The nanobody in this study covers a surface of the FLZ-type domain-containing protein from Bacillaceae that is built mostly of strands and loops, where hydrophobic side chains lie among exposed backbone groups and a few charges. All structures and binding outcomes here come from computation, and none has been measured in a laboratory.

Target sequence: MFVNQKIQKTPIYLVDKEKKESNGHFVQPLLLIEMSGIAGLYNPVSKYIGVVCTTRKELEQRLLSKNLHIKAIPEEQYRFCNSCSEFMQEGYYFETDDSTYCSRDCVDKKVGWKKYLHLYNSGLAFWTTWYNA

Starting nanobody: QVQLVESGGGLVQAGGSLRLSCAASGRTSSIDVYGWFRQAPGKEREFVAVVNNRGGDTDYAHSVKGRFTISRDNAKNTVYLQMNSLKPEDTAVYYCAVIVLVRGSDFEQYWGQGTQVTVSS

Predicted structure:
């Protein structure tokens, strides 16, 4: 039995102030996870939660002591997969219902790959990116 | 589904020590964070200590820092809270909590039933 399932997820970049003016370098997106009395940074690639604290403020203070701060990712620059809920900044987009998927497997599970190909040939579904929006 | 059972609570005199245990069962391979919280009568539940699953990244409430230590036994799926130099204000019900990755980037939080710690002067 579990209590309290309200978990807030905020996609963020960590910004190193010593490198803040560097255009074009890759920055790994993280998810700021906040729930009852715990805040942490989740890396969706490594599946690891680091920097665990009681609150976002405490977490931000620990990051600041390491010359890092949080920059929220604009909502137009990411999606969550409609099949598996994975964070993504590029993927399959369907104009028909505005749905998005992170992989062919997720498309196949929810839509079907043959239907995707039909929609693709009609210009109604395609792979795209959101991180440059 | 993760179930948590706390143990090790009891009555102890001020200045004493106590070690709490929290045994996790169920889908424990998905646990990413373990935490201890406490609630004294008439007060809100407050954070005590937290540790992540992989590397011992820890944090403590200021009121317990230097006196309490959170640790894990990977083989037993158990988290511990070593409480030293106990004070009457540490009297509370102590709860274990975990954060579990369910799928994708979705998380759930589970709580134990609590164990009573009473520190007499």

Residues are numbered sequentially along each chain, without an antibody numbering scheme. Mutations are always in the binder, and each mutant is compared with its parent, the best design up to that point.

Q: What does S105G/F107W, in CDR3, do to the starting design?

A: Predicted affinity is lower. In the parent, S105 hydrogen bonds to target K9 and E86, while F107 rests against target I7, I33, Y42 and I49. The mutant cannot be placed reliably on the target. Glycine may loosen the loop, or tryptophan may crowd the hydrophobic patch, but the two effects cannot be separated.

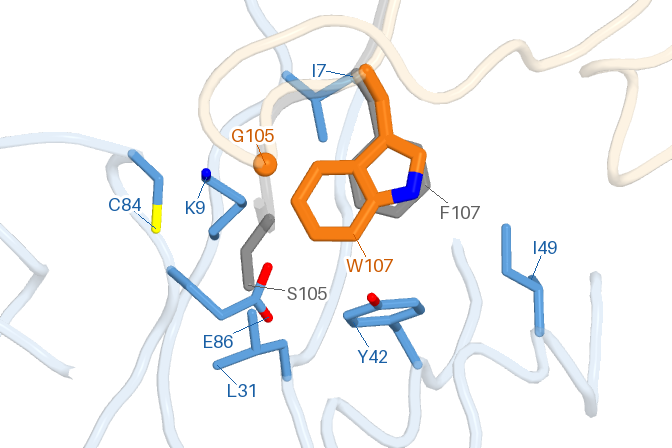
S105G/F107W near target I7, K9, Y42, I49 and E86, with old side chains gray, new ones orange and target residues blue. Here and below, any dashes link polar atoms that lie close in one sampled model; a bond that most other predictions lack is treated as absent in the text.

Q: How does D32N/Q109T, spanning CDR1 and CDR3, fare?

A: It ranks higher and becomes the parent. N32 keeps the contact with target I49 and adds a hydrogen bond to its backbone. T109 stays against target M35, trading a backbone bond with S36 for packing against I7. Binder L101 also gains contact with target Y42 and K47. This comparison alone cannot divide the credit.

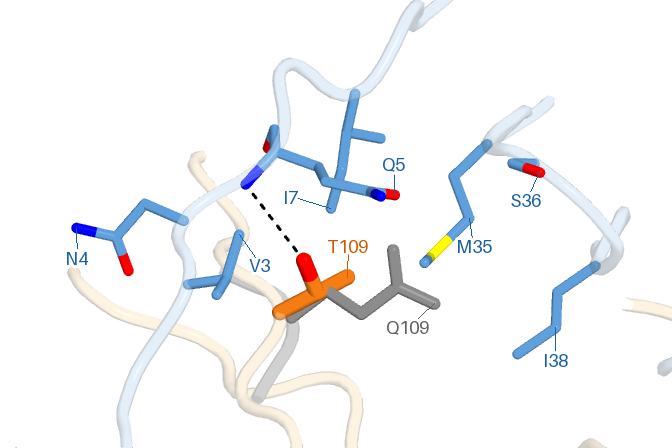
Q109T beside target I7, M35 and S36.

Q: What follows from I99V in CDR3?

A: It is predicted to be neutral, and I99 stays. Isoleucine lies against target M35 and I38, whereas the shorter valine only grazes these and neighboring residues. That packing apparently contributes little.

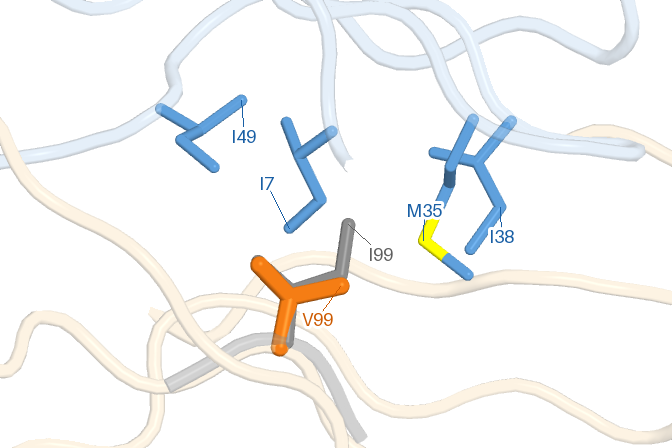
I99V among target I7, M35, I38 and I49.

Q: What happens with S105Y in CDR3?

A: It ranks far lower and is dropped. Serine forms hydrogen bonds with target K9, S85, E86 and F87. A tyrosine ring may disturb that arrangement, but with no dependable model of the mutant complex, the cause stays open.

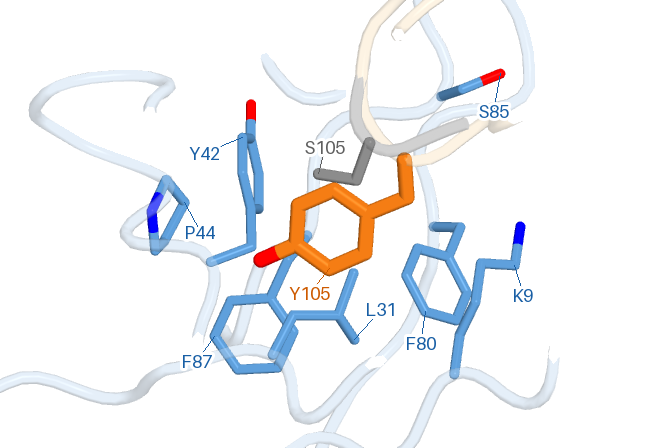
S105Y near target K9, L31, S85 and F87.

Q: How does N32D/F107V compare with the parent?

A: Predicted affinity is much lower, so the parent stands. No reliable binding geometry emerges. The pair removes the amide beside target I49 and shrinks the ring that covers target I7, I33, Y42 and I49. Either loss could be responsible.

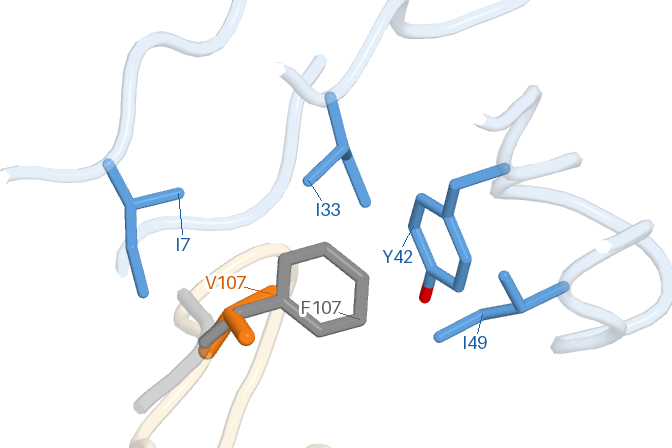
F107V facing target I7, I33, Y42 and I49.

Q: What is the effect of D106Y in CDR3?

A: It is predicted to be deleterious and is not kept. Aspartate makes a salt bridge with target K9 and a hydrogen bond with S85, while tyrosine only brushes both. Losing the charge pair probably outweighs the packing that binder R103 gains against target C84.

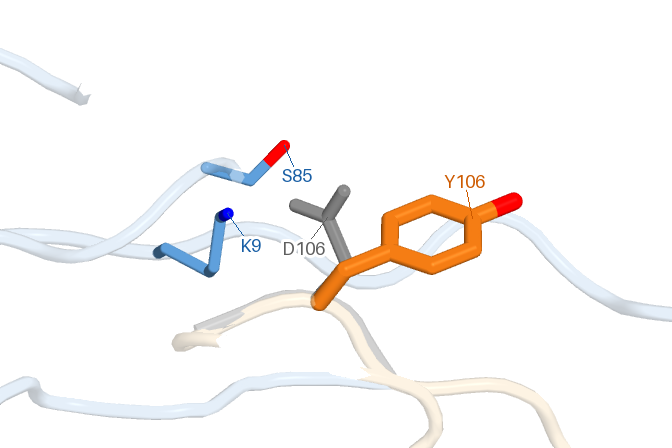
D106Y beside target K9 and S85.

Q: Where does D59A, in CDR2, rank?

A: It ranks higher and is carried forward. D59 sits close to another negative charge, target E58. Alanine instead nestles against target C53, and relief of repulsion is the likely benefit. Elsewhere, binder D57 gains packing with target V52, and binder T109 loses it with target M35.

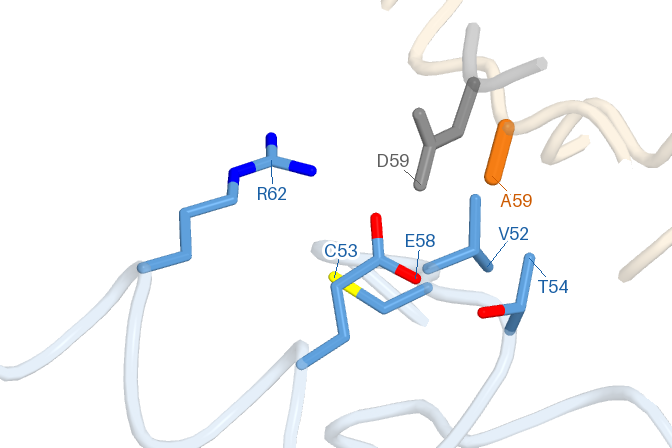
D59A near target C53, E58 and R62.

Q: What does N32T/R103Q do across CDR1 and CDR3?

A: Predicted affinity is essentially unchanged, and the parent is retained. T32 still touches target I49 but lacks the backbone hydrogen bond. Q103 exchanges arginine's bond to the target S83 backbone for contact with C84, and binder T109 gains packing with target I7 and M35. The lost bonds seem either dispensable or compensated.

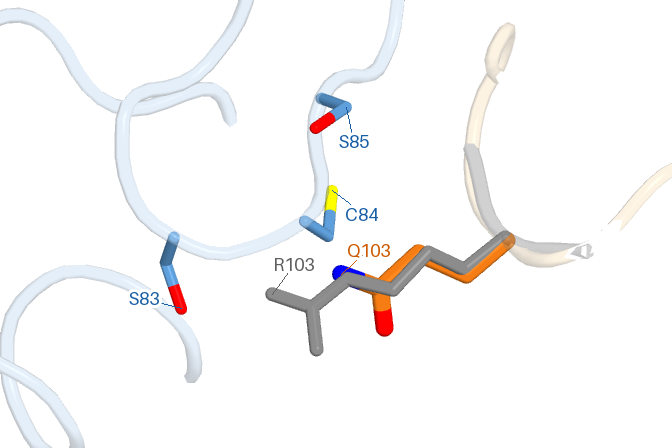
R103Q alongside target S83, C84 and S85.

Q: How does the CDR2 pair R54H/D57N fare?

A: It ranks level with the parent and is not adopted. Histidine lies against target Y48 as arginine does. N57 preserves the packing and backbone bond at target V52 but gives up the salt bridge to R62, which suggests that this bridge matters little.

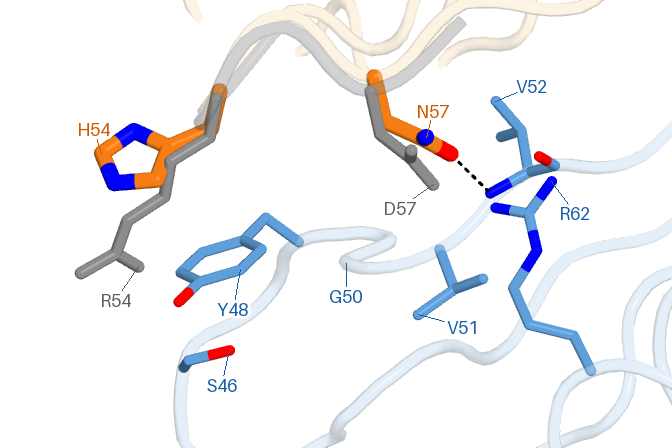
R54H/D57N near target Y48, V52 and R62.

Q: What comes of D106E?

A: It is predicted to be neutral, so D106 remains. Glutamate keeps the salt bridge to target K9 and touches S85 without the earlier hydrogen bond. Taken with D106Y, this suggests that negative charge counts for more here than side-chain length.

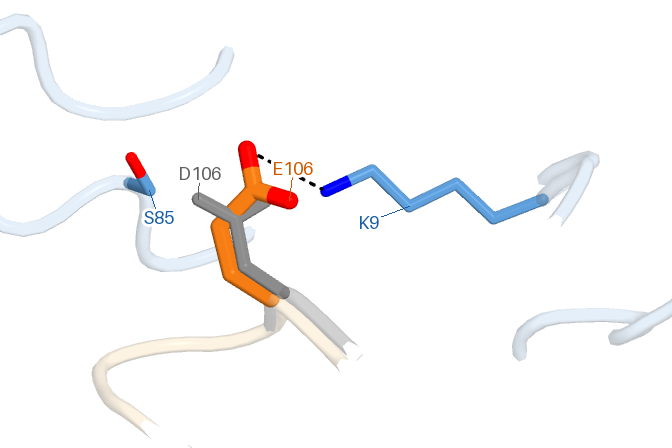
D106E beside target K9 and S85.

Q: What happens with S105W?

A: Predicted affinity is higher, and this mutant becomes the parent. W105 keeps the hydrogen bonds to target K9, S85 and E86 and settles into a largely hydrophobic pocket formed by P29, L30, L31, Y42, P44, F80, E86 and F87. Binder F107 also reaches target L31. The added burial plausibly outweighs the loss of bonds to the target F87 and S83 backbones and of binder L101's contact with target K47. Given the tyrosine result, bulk alone is no explanation.

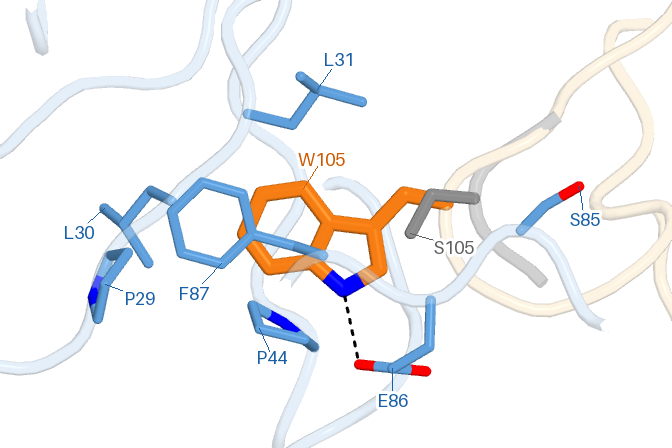
S105W among target P29, L30, L31, P44, E86 and F87.

Q: How does W105Y compare?

A: It ranks far lower, and tryptophan stays. Tyrosine retains the backbone-mediated bonds to target K9 and S85, but loses contact with P29, L30 and Y42 and the hydrogen bond to E86. Binder G104 also loses its bond to target C84, and binder F107 its contact with target L31. The pocket seems to suit the shape and hydrogen bonding of an indole much better than those of a phenol.

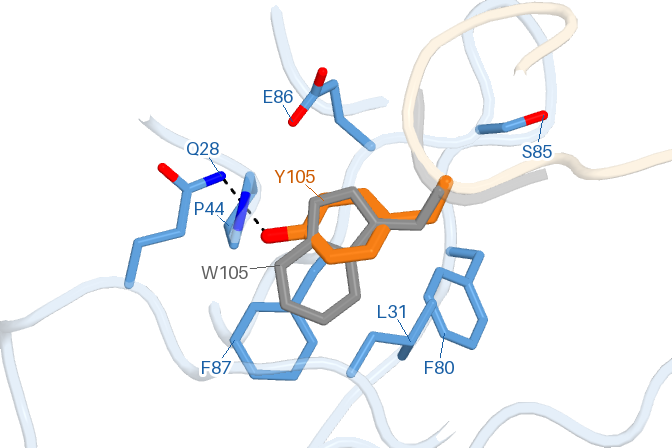
W105Y among target L31, P44, F80, E86 and F87.

Q: What does N32D do on its own?

A: It is predicted to be strongly deleterious and is discarded. Aspartate still touches target I49 but loses the backbone bond there and the contact with Y48. Threonine also lacks that bond yet is tolerated alongside R103Q, so the likelier problem is a negative charge held against this strand. This mutation could also account for the N32D/F107V result, leaving the cost of F107V unknown.

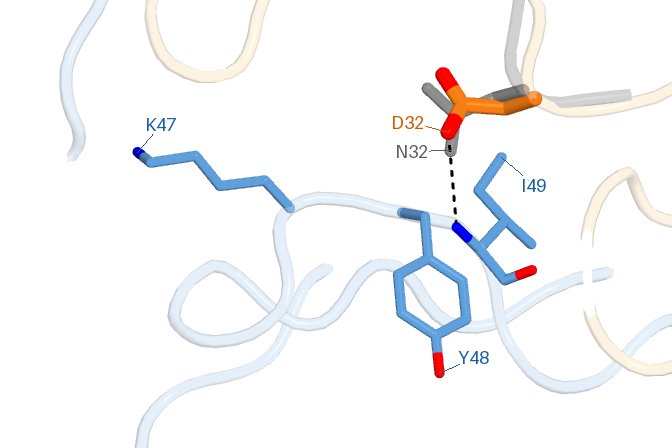
N32D beside target K47, Y48 and I49.

Q: Where does R103K rank?

A: It ranks about the same, and R103 is kept. Lysine maintains contact with target C84 and adds a hydrogen bond to the S83 backbone. As with glutamine, that bond appears to make little difference.

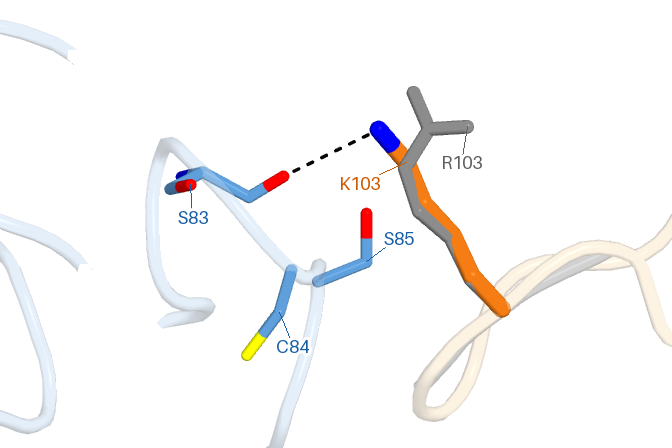
R103K alongside target S83, C84 and S85.

Q: What is the effect of A59N/L101Y, in CDR2 and CDR3?

A: Predicted affinity is lower, and neither mutation is kept. N59 still meets target C53 and adds a hydrogen bond to E58, while Y101 stays against target Y42. New contacts also form elsewhere, but binder W105 loses touch with target Y42. That disturbance may contribute, though the contacts do not clearly explain the result or single out either mutation.

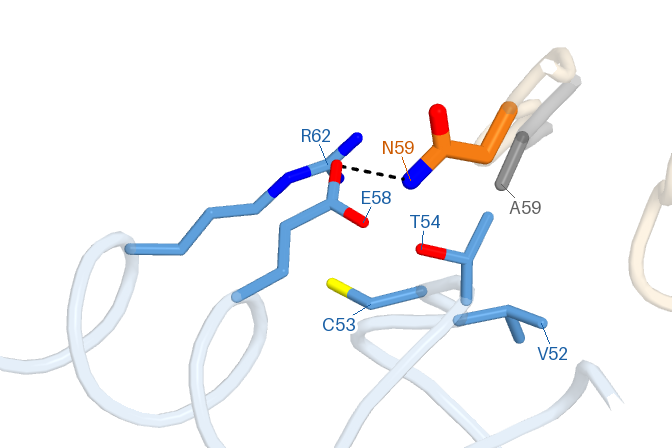
A59N near target C53, T54 and E58.

Q: How does N52Y fare in CDR2?

A: It ranks lower, so N52 remains. Asparagine hydrogen bonds to the backbone of target I49 and G50, whereas tyrosine leans on V52. Binder D57 loses its bond to target V52, and framework residues F37 and F47 lose contact with target I38. The larger ring probably pushes this face of the binder out of position.

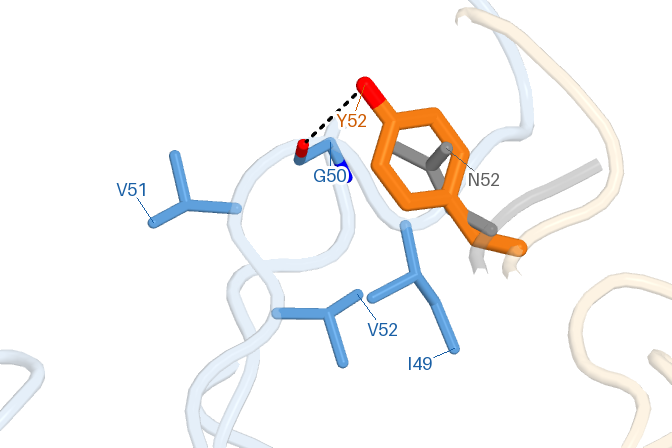
N52Y along target I49, G50, V51 and V52.

Q: What follows from D57S?

A: It is predicted to be neutral, and the parent is unchanged. Serine keeps the bond to the target V52 backbone, shifts its packing to V51 and forgoes the R62 salt bridge. As with asparagine, a small polar group seems sufficient.

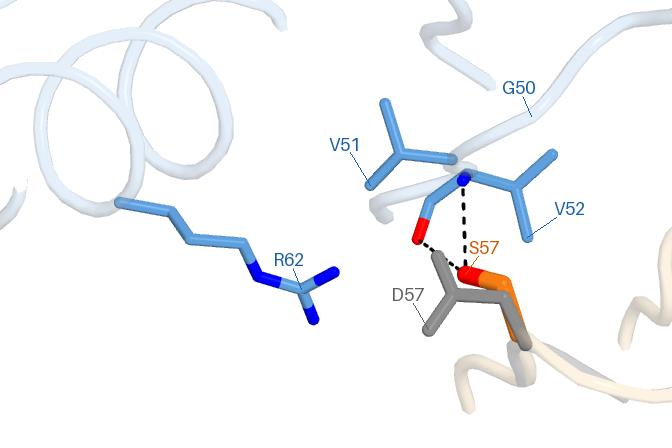
D57S near target V51, V52 and R62.

Q: What does L101R do in CDR3?

A: Predicted affinity is about the same, and L101 stays. Both side chains rest against target Y42, and binder W105 gains a contact with target P11. The aliphatic stem of arginine may stand in for leucine.

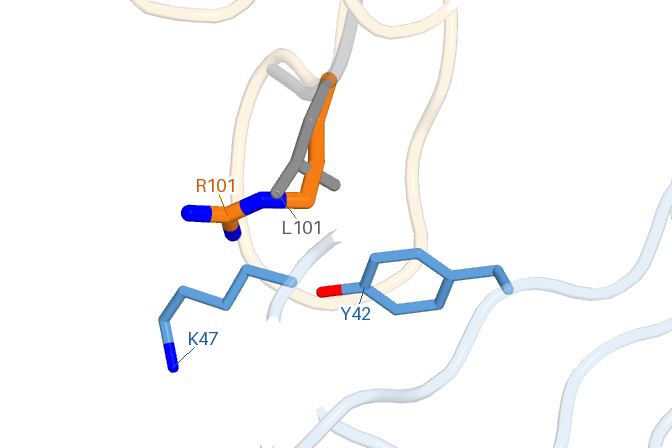
L101R beside target Y42 and K47.

The best design overall carries D32N/D59A/S105W/Q109T. It ranks far higher than the start, and its interface is predicted with confidence.

Final nanobody: QVQLVESGGGLVQAGGSLRLSCAASGRTSSINVYGWFRQAPGKEREFVAVVNNRGGDTAYAHSVKGRFTISRDNAKNTVYLQMNSLKPEDTAVYYCAVIVLVRGWDFETYWGQGTQVTVSS

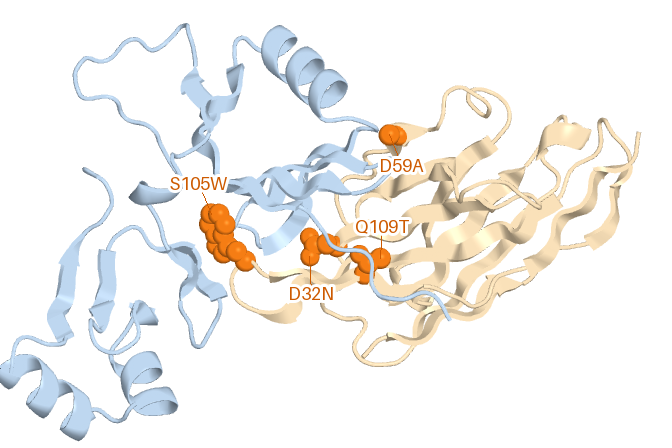
The final complex, with the target pale blue, the binder pale orange and side chains that differ from the start as orange spheres.

The predictions favor a binder that fills the target pocket around L31, P44 and F87 with tryptophan at position 105 and offers target K9 an acidic residue at 106. Along the target strand from Y48 to C53, they favor an uncharged residue such as asparagine at binder position 32, asparagine at 52, a small polar residue at 57 and alanine at 59. Binder F107 covers the hydrophobic patch at target I33, Y42 and I49 and is prudent to keep, although it, like T109, is never tested alone. Binder positions 54, 99, 101 and 103 tolerate at least some substitution.

The changes to avoid, according to the predictions, are aspartate at 32 or 59 and tyrosine at 52, 105 or 106, along with the pairs S105G/F107W and A59N/L101Y.